# Minibinder design against a Deinococcus HTH MarR-type domain-containing protein

The target was an HTH MarR-type domain-containing protein from Deinococcus.

Target sequence: MTPEQDQFIQRMTQVFEAQGAQRILGMLLGALLIHPEGQMNAQELQESLHVSRAAVSQGCTTLEQIGFIEKIRVKGERKSYYRIRPGVWERIALQGIKKLQMFVDVADYGLQLAPNSQLADMKSFFEYWQAAYPRILAEWHSTRKQP

Starting binder: SRALRDMRFMVDFVRKMAENSKDPEKKRNLERGAKSLSDQADEFEEFLKEHGGGKKKEDKKQAEAYAASFVFRLMFVLVINDN

In silico complex, binder last:
Amino acid sequence: MTPEQDQFIQRMTQVFEAQGAQRILGMLLGALLIHPEGQMNAQELQESLHVSRAAVSQGCTTLEQIGFIEKIRVKGERKSYYRIRPGVWERIALQGIKKLQMFVDVADYGLQLAPNSQLADMKSFFEYWQAAYPRILAEWHSTRKQP
Amino acid sequence: SRALRDMRFMVDFVRKMAENSKDPEKKRNLERGAKSLSDQADEFEEFLKEHGGGKKKEDKKQAEAYAASFVFRLMFVLVINDN
């Protein structure tokens, strides 16, 4: 890693941490994003980031579960490699839209107990954004994929 | 405004998630997420004070942009901390 690549990884780490993510997640994603081949095995991540094997293992497991990265097998290599999944940003946005349903469901439960204008307002707010965000994302898709 | 009230409620919701977390690292991460969301709600509040509560047509569009940005950040906080 060049000093400039290390600075990118540090900035990526700071962005993730400020948004409430574990530092190791930002470090791993930063390394995978800046790596010339776009894929790294656990030993390369450990060495490039100067972190423990346990930190890499835990962080990669978390990123896989979220859907940020995927494990791949490279021909002739015994070790597995990690890379950022194709279309990851859209995938994460769609997962976030699904998370909004938890607020709609909780407001519905409260409204079944008694009328409540704050819960009705909360439900309307999240239902609106649940409907709006897929349209916004589809617009982004159409502008980015046109030849 | 109703959007600001909803934003403040969601900040408290994320803070409650942090309080209920038994993992100290997850707790700190959720606290940072709640602060980021709170700062964004503060920015919207300042906008509302400066623009008469956002009643003009141009101001309504900007108010919607604040709400969209808040919701996007909330979605990110929830996804990245869902173990």
């Amino acid at each position: 890693m060049t000093p400039e690549q290390d600075q990118f990884i540090q900035r990526m780490t700071q962005v993730f941490e400020a948004q409430g993510a574990q530092r190791i997640l930002g470090m791993l994603l930063g390394a995978l994003l800046i790596h010339p081949e776009g894929q790294m095995n656990a030993q390369e991540l450990q060495e490039s980031l100067h972190v423990s094997r346990a930190a890499v293992s835990q962080g990669c497991t978390t990123l896989e579960q979220i859907g940020f990265i995927e494990k791949i097998r490279v021909k002739g290599e015994r070790k597995s490699y990690y890379r950022i999944r194709p279309g990851v940003w859209e995938r994460i946005a769609l997962q976030g839209i699904k998370k909004l349903q938890m607020f709609v469901d909780v407001a519905d439960y409260g409204l079944q107990l008694a009328p409540n204008s704050q819960l009705a307002d909360m439900k309307s707010f999240f239902e609106y954004w649940q409907a709006a965000y897929p349209r916004i994302l589809a617009e982004w898709h159409s502008t980015r994929k046109q030849p | 405004s109703r959007a600001l009230r909803d934003m403040r409620f969601m900040v408290d919701f994320v803070r409650k998630m942090a309080e209920n977390s038994k993992d100290p690292e997850k707790k700190r991460n959720l606290e940072r997420g709640a602060k980021s969301l709170s700062d964004q709600a503060d920015e919207f509040e300042e906008f509302l004070k400066e623009h008469g509560g956002g009643k003009k047509k141009e101001d309504k569009k900007q108010a919607e942009a604040y709400a969209a940005s808040f919701v996007f950040r909330l979605m990110f906080v929830l996804v990245i901390n869902d173990n």

All structures were modelled, and every effect on binding is a prediction rather than a measurement.

## Trial 1

With M10->W + E64->W, the binder was predicted to bind far more weakly. Originally, M10 lay against target F103, M122 and F126, while E64 hydrogen-bonded to target Y128 and touched W129. The variant had no reliable pose, so crowding by either tryptophan remained conjecture.

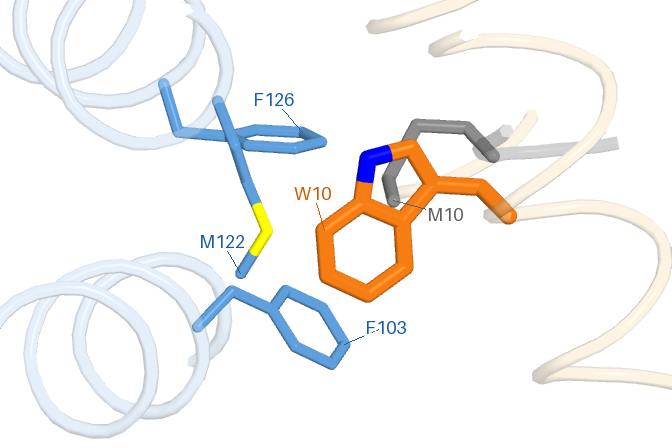
M10->W beside target F103, M122 and F126, with the old side chain gray, the new one orange and target residues blue. These views use one predicted model apiece and draw its polar contacts as dashes; the text counts only contacts that most of the models share.

## Trial 2

R32->Y + N81->S weakened the modelled interaction. In the incumbent, still the starting design, R32 rested on target E17 and N81 hydrogen-bonded to the backbone of target G20. Serine may have been too short for that bond, but the variant could not be placed with confidence.

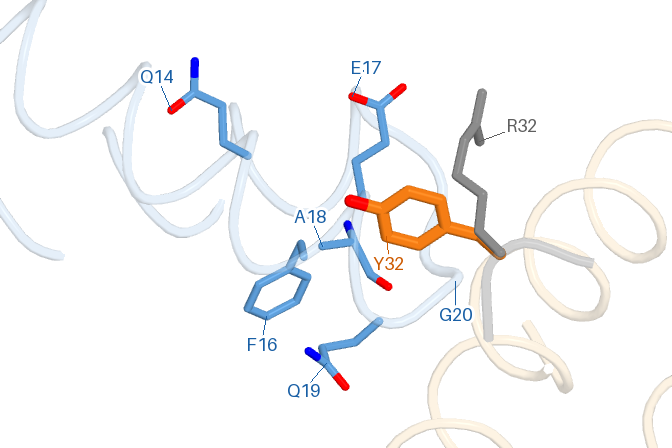
R32->Y, overlaid on the earlier pose, near target E17, A18 and Q19.

## Trial 3

E64->Y + A67->M was computed to be favorable and produced a new incumbent. On the binder's third helix, Y64 preserved the hydrogen bond to target Y128 and the contact with W129, and added packing against Y128. M67 kept alanine's contact with target W129 but lost F125. An aromatic ring plausibly suited this aromatic patch, although neither mutation was tested alone.

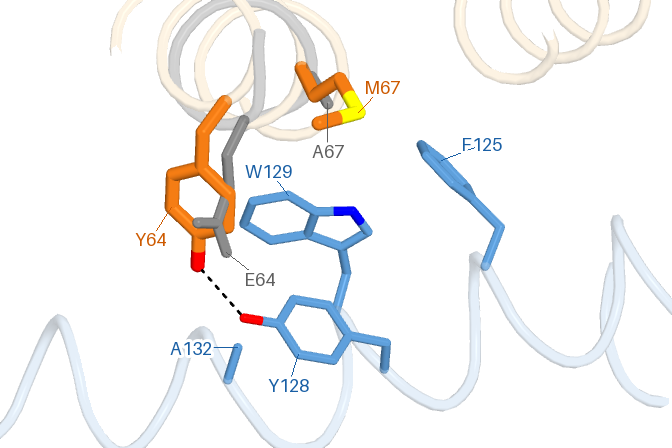
E64->Y + A67->M with target F125, Y128, W129 and A132.

## Trial 4

R32->Y + V79->F made the modelled interaction much weaker. The incumbent's R32 hydrogen-bonded to the backbone of target E17, and its V79 sat against target I92 and Q95. Tyrosine would remove a charge near E17 and phenylalanine might crowd the valine site, but no dependable pose emerged to test either idea.

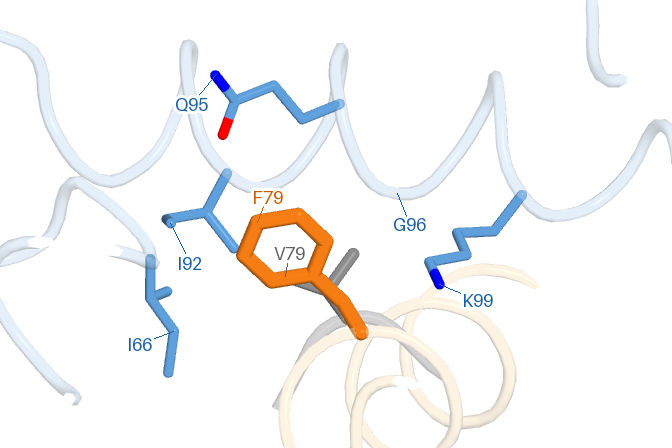
V79->F among target I66, I92, Q95, G96 and K99.

## Trial 5

The binder carrying R32->Q + I80->V was predicted to bind more tightly and became the incumbent. Q32 touched target A18 instead of E17. The smaller V80 retained target A21 and I66 but gave up L25 and F68, while binder F76 gained contact with A21. These exchanges did not clearly explain the improvement.

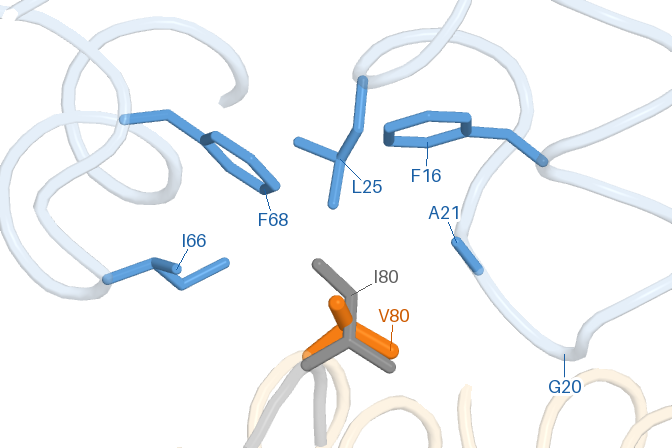
I80->V near target A21, L25, I66 and F68.

## Trial 6

M10->F + S69->T was computed to be unfavorable. On the binder's first helix, F10 extended methionine's contacts with target F103 and F126 to M122 and F125, and R5 gained a salt bridge to target D121. T69 lost serine's marginal contact with target Y133. The added contacts thus failed to account for the result.

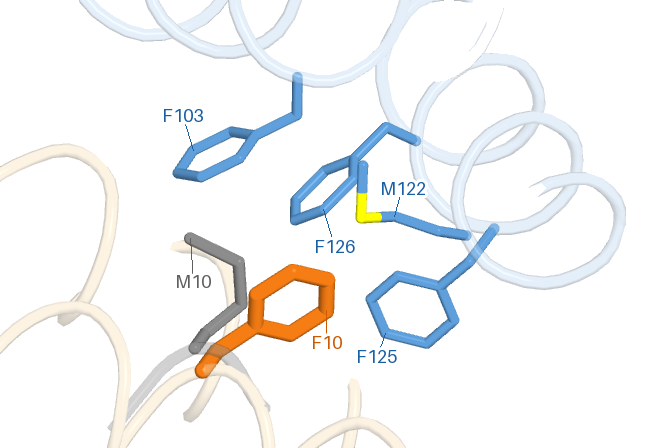
M10->F against target F103, M122, F125 and F126.

## Trial 7

S36->T + A68->S + M75->K led to much weaker predicted binding. In the incumbent, S36 hydrogen-bonded to target Q19, A68 lay against target W129, and M75 nestled among target G96, I97, L100 and Y133. Burying a charged lysine in that largely nonpolar pocket was a likely cost, though three mutations and an uncertain pose prevented attribution.

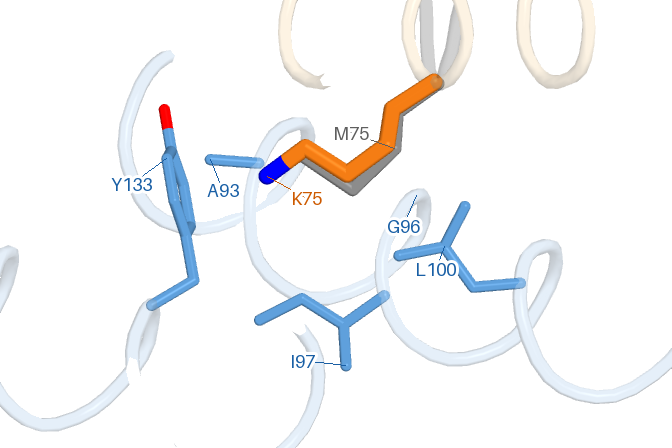
M75->K among target A93, G96, I97, L100 and Y133.

## Trial 8

For F13->Y + L78->Y, the computed effect was strongly unfavorable. Both original side chains had contacted target F103, and L78 also met target K99. No credible pose was obtained; extra bulk and polar hydroxyls may have suited the surroundings of F103 poorly.

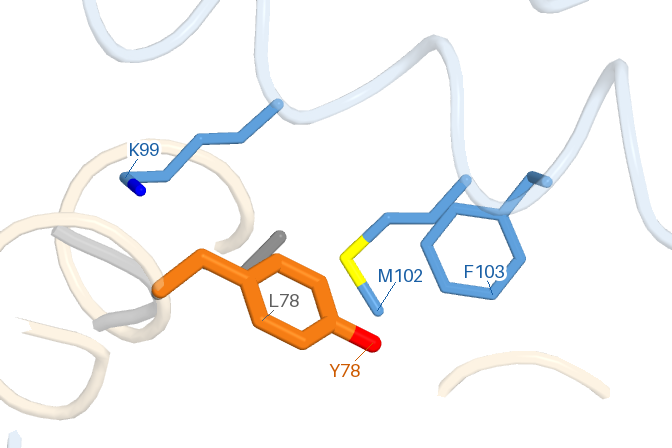
L78->Y beside target K99, M102 and F103.

## Trial 9

The modelled interaction weakened with F9->H + D82->N. Binder F9 had packed against target M122, whereas H9 only grazed target Q118. Near the binder's C-terminus, N82 still touched target K99 but lacked the charge for aspartate's salt bridge. Either loss could have contributed, and a new contact from binder Q32 to target G20 evidently did not compensate.

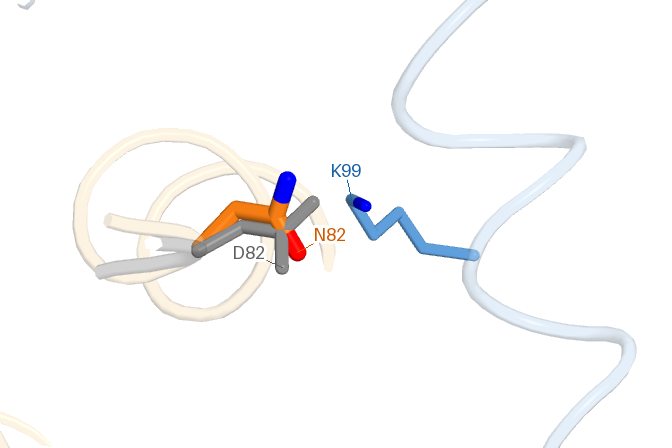
D82->N next to target K99.

## Trial 10

A3->S + D6->I strengthened the modelled interaction, and both mutations were carried forward. Binder D6 had touched target F125 while lying close to the like charge of target D121. I6 removed that repulsion and packed against target D121, M122, F125 and F126. Because position 3 only brushed F125 before and after, isoleucine seemed the likelier contributor.

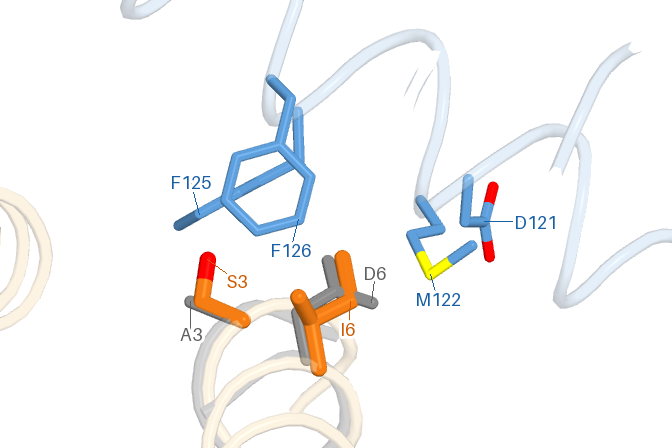
D6->I + A3->S with target D121, M122, F125 and F126.

## Trial 11

With Q32->R + Q40->N + V80->I, the binder was predicted to bind more tightly, giving a new incumbent. R32 returned to target E17, and I80 recovered target L25 and F68, while binder N29 and V79 lost contact with target G20 and I66, respectively. Position 40 made no lasting contact in either form. Since this reversed both mutations of the favorable trial 5, albeit in a changed background, no firm preference emerged at positions 32 or 80.

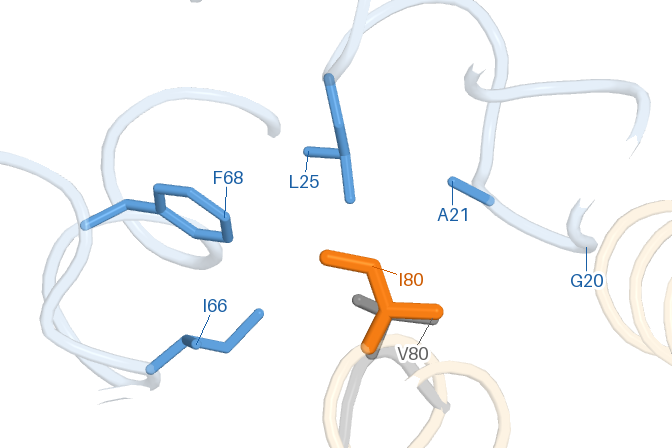
V80->I near target G20, A21, L25, I66 and F68.

## Trial 12

R2->E + R73->S was computed to be unfavorable. Binder E2 lay against target D121, as arginine had, but brought two negative charges together. Position 73 barely reached target Q19 in either form, and binder R32 gained a hydrogen bond to the backbone of target E17. Repulsion was the most plausible explanation.

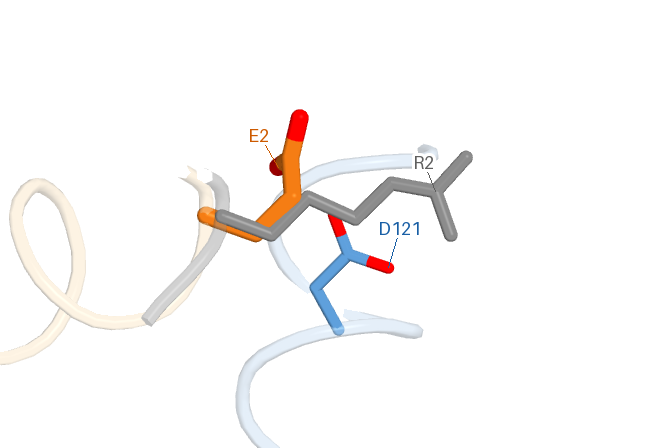
R2->E beside target D121.

## Trial 13

Predicted binding was far weaker after M10->Y + V77->L. Y10 added target M122 to methionine's contacts with F103 and F126. L77 packed on target G20, where valine had only skimmed Q19, and binder V79 lost contact with target K99. A rigid ring at position 10 may have displaced the binder, although the leucine could also have been responsible.

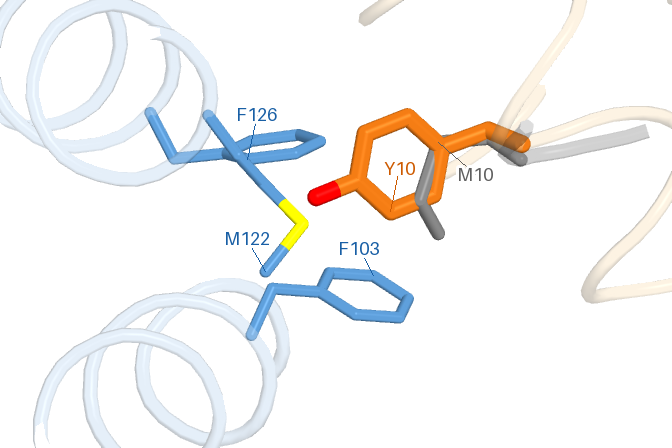
M10->Y against target F103, M122 and F126.

## Trial 14

N29->S + Y64->E + V79->N greatly weakened the modelled interaction. Binder S29 gained a hydrogen bond to the backbone of target G20, but binder N81 lost its own. E64 still hydrogen-bonded to target Y128, without tyrosine's packing against it. N79 kept valine's contacts with target Q95 and K99, while neighboring I80 lost target L25 and F68. Reduced nonpolar packing probably contributed.

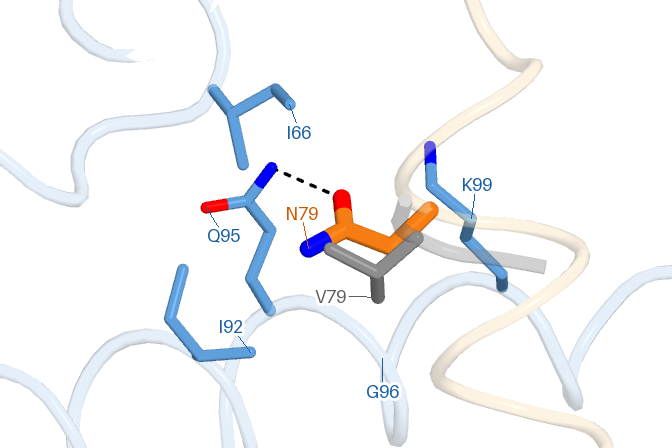
V79->N among target I66, I92, Q95, G96 and K99.

## Trial 15

R15->K + V71->I + V79->N was computed to be highly unfavorable. Binder position 15 stayed clear of the target, and I71 added target F126 to valine's contacts with F125, W129 and Y133. N79 lost target Q95, and binder L78 lost target K99. Asparagine's presence in another steep decline suggested that position 79 preferred a nonpolar side chain, though I71 might also have fitted poorly.

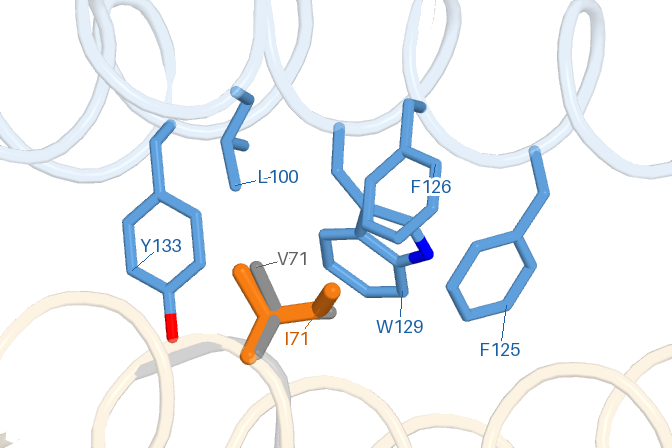
V71->I near target L100, F125, F126, W129 and Y133.

## Trial 16

The binder with R2->K + M10->Y was predicted to bind much more weakly. K2 formed a salt bridge with target D121, and Y10 again added target M122. Binder V71 and L74 gained target L100 and F103, respectively, but Y64 lost its hydrogen bond to target Y128 and V79 lost target K99. As lysine preserved the charge, tyrosine was the likelier cause, perhaps by shifting the binder.

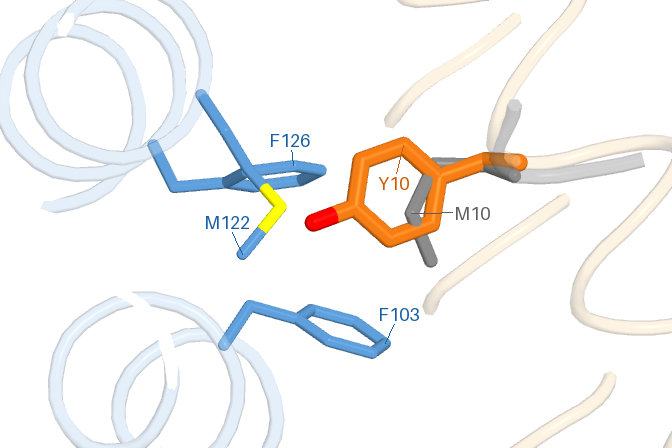
M10->Y with target F103, M122 and F126.

## The resulting design

The best design was the incumbent from trial 11, which carried A3->S + D6->I + Q40->N + E64->Y + A67->M. It had a confidently modelled interface and was predicted to bind far more tightly than the starting binder.

Final binder: SRSLRIMRFMVDFVRKMAENSKDPEKKRNLERGAKSLSDNADEFEEFLKEHGGGKKKEDKKQAYAYMASFVFRLMFVLVINDN

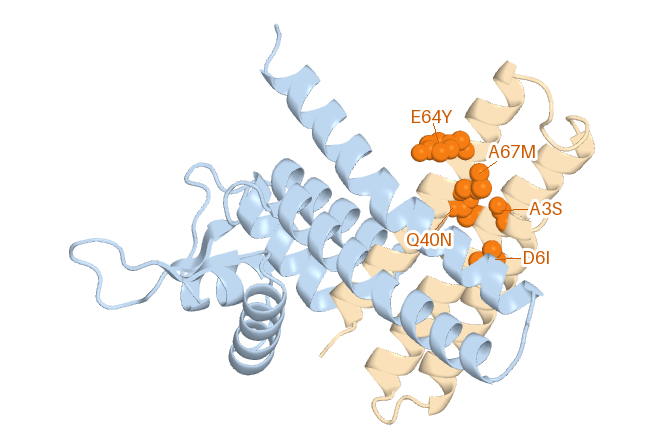
The final complex, with the target pale blue, the binder pale orange and side chains that differ from the start as orange spheres.

## What the predictions favored

The predictions favored a nonpolar core on the binder's first and third helices, although every trial combined mutations and individual preferences remained inferences. Binder I6, F9, M10 and F13 covered the patch formed by target F103, M122, F125 and F126. Position 64 favored tyrosine against target Y128 and W129, with M67, A68 and V71 also meeting W129. Binder M75 filled the pocket by target I97 and L100, a small nonpolar V79 lay against target Q95 and K99, and F76 and I80 flanked target A21. Valine also appeared acceptable at position 80.

Around this core, the models favored positive binder residues at positions 2 and 5 near target D121, aspartate at 82 opposite target K99, and hydrogen bonds from binder S36 and N81 to target Q19 and the G20 backbone.

They argued against acidic side chains near target D121, aromatic replacements at binder positions 10 and 32, lysine at 75, added hydroxyls beside target F103, and a bulky or polar residue at binder position 79. Additional contacts alone did not ensure tighter predicted binding.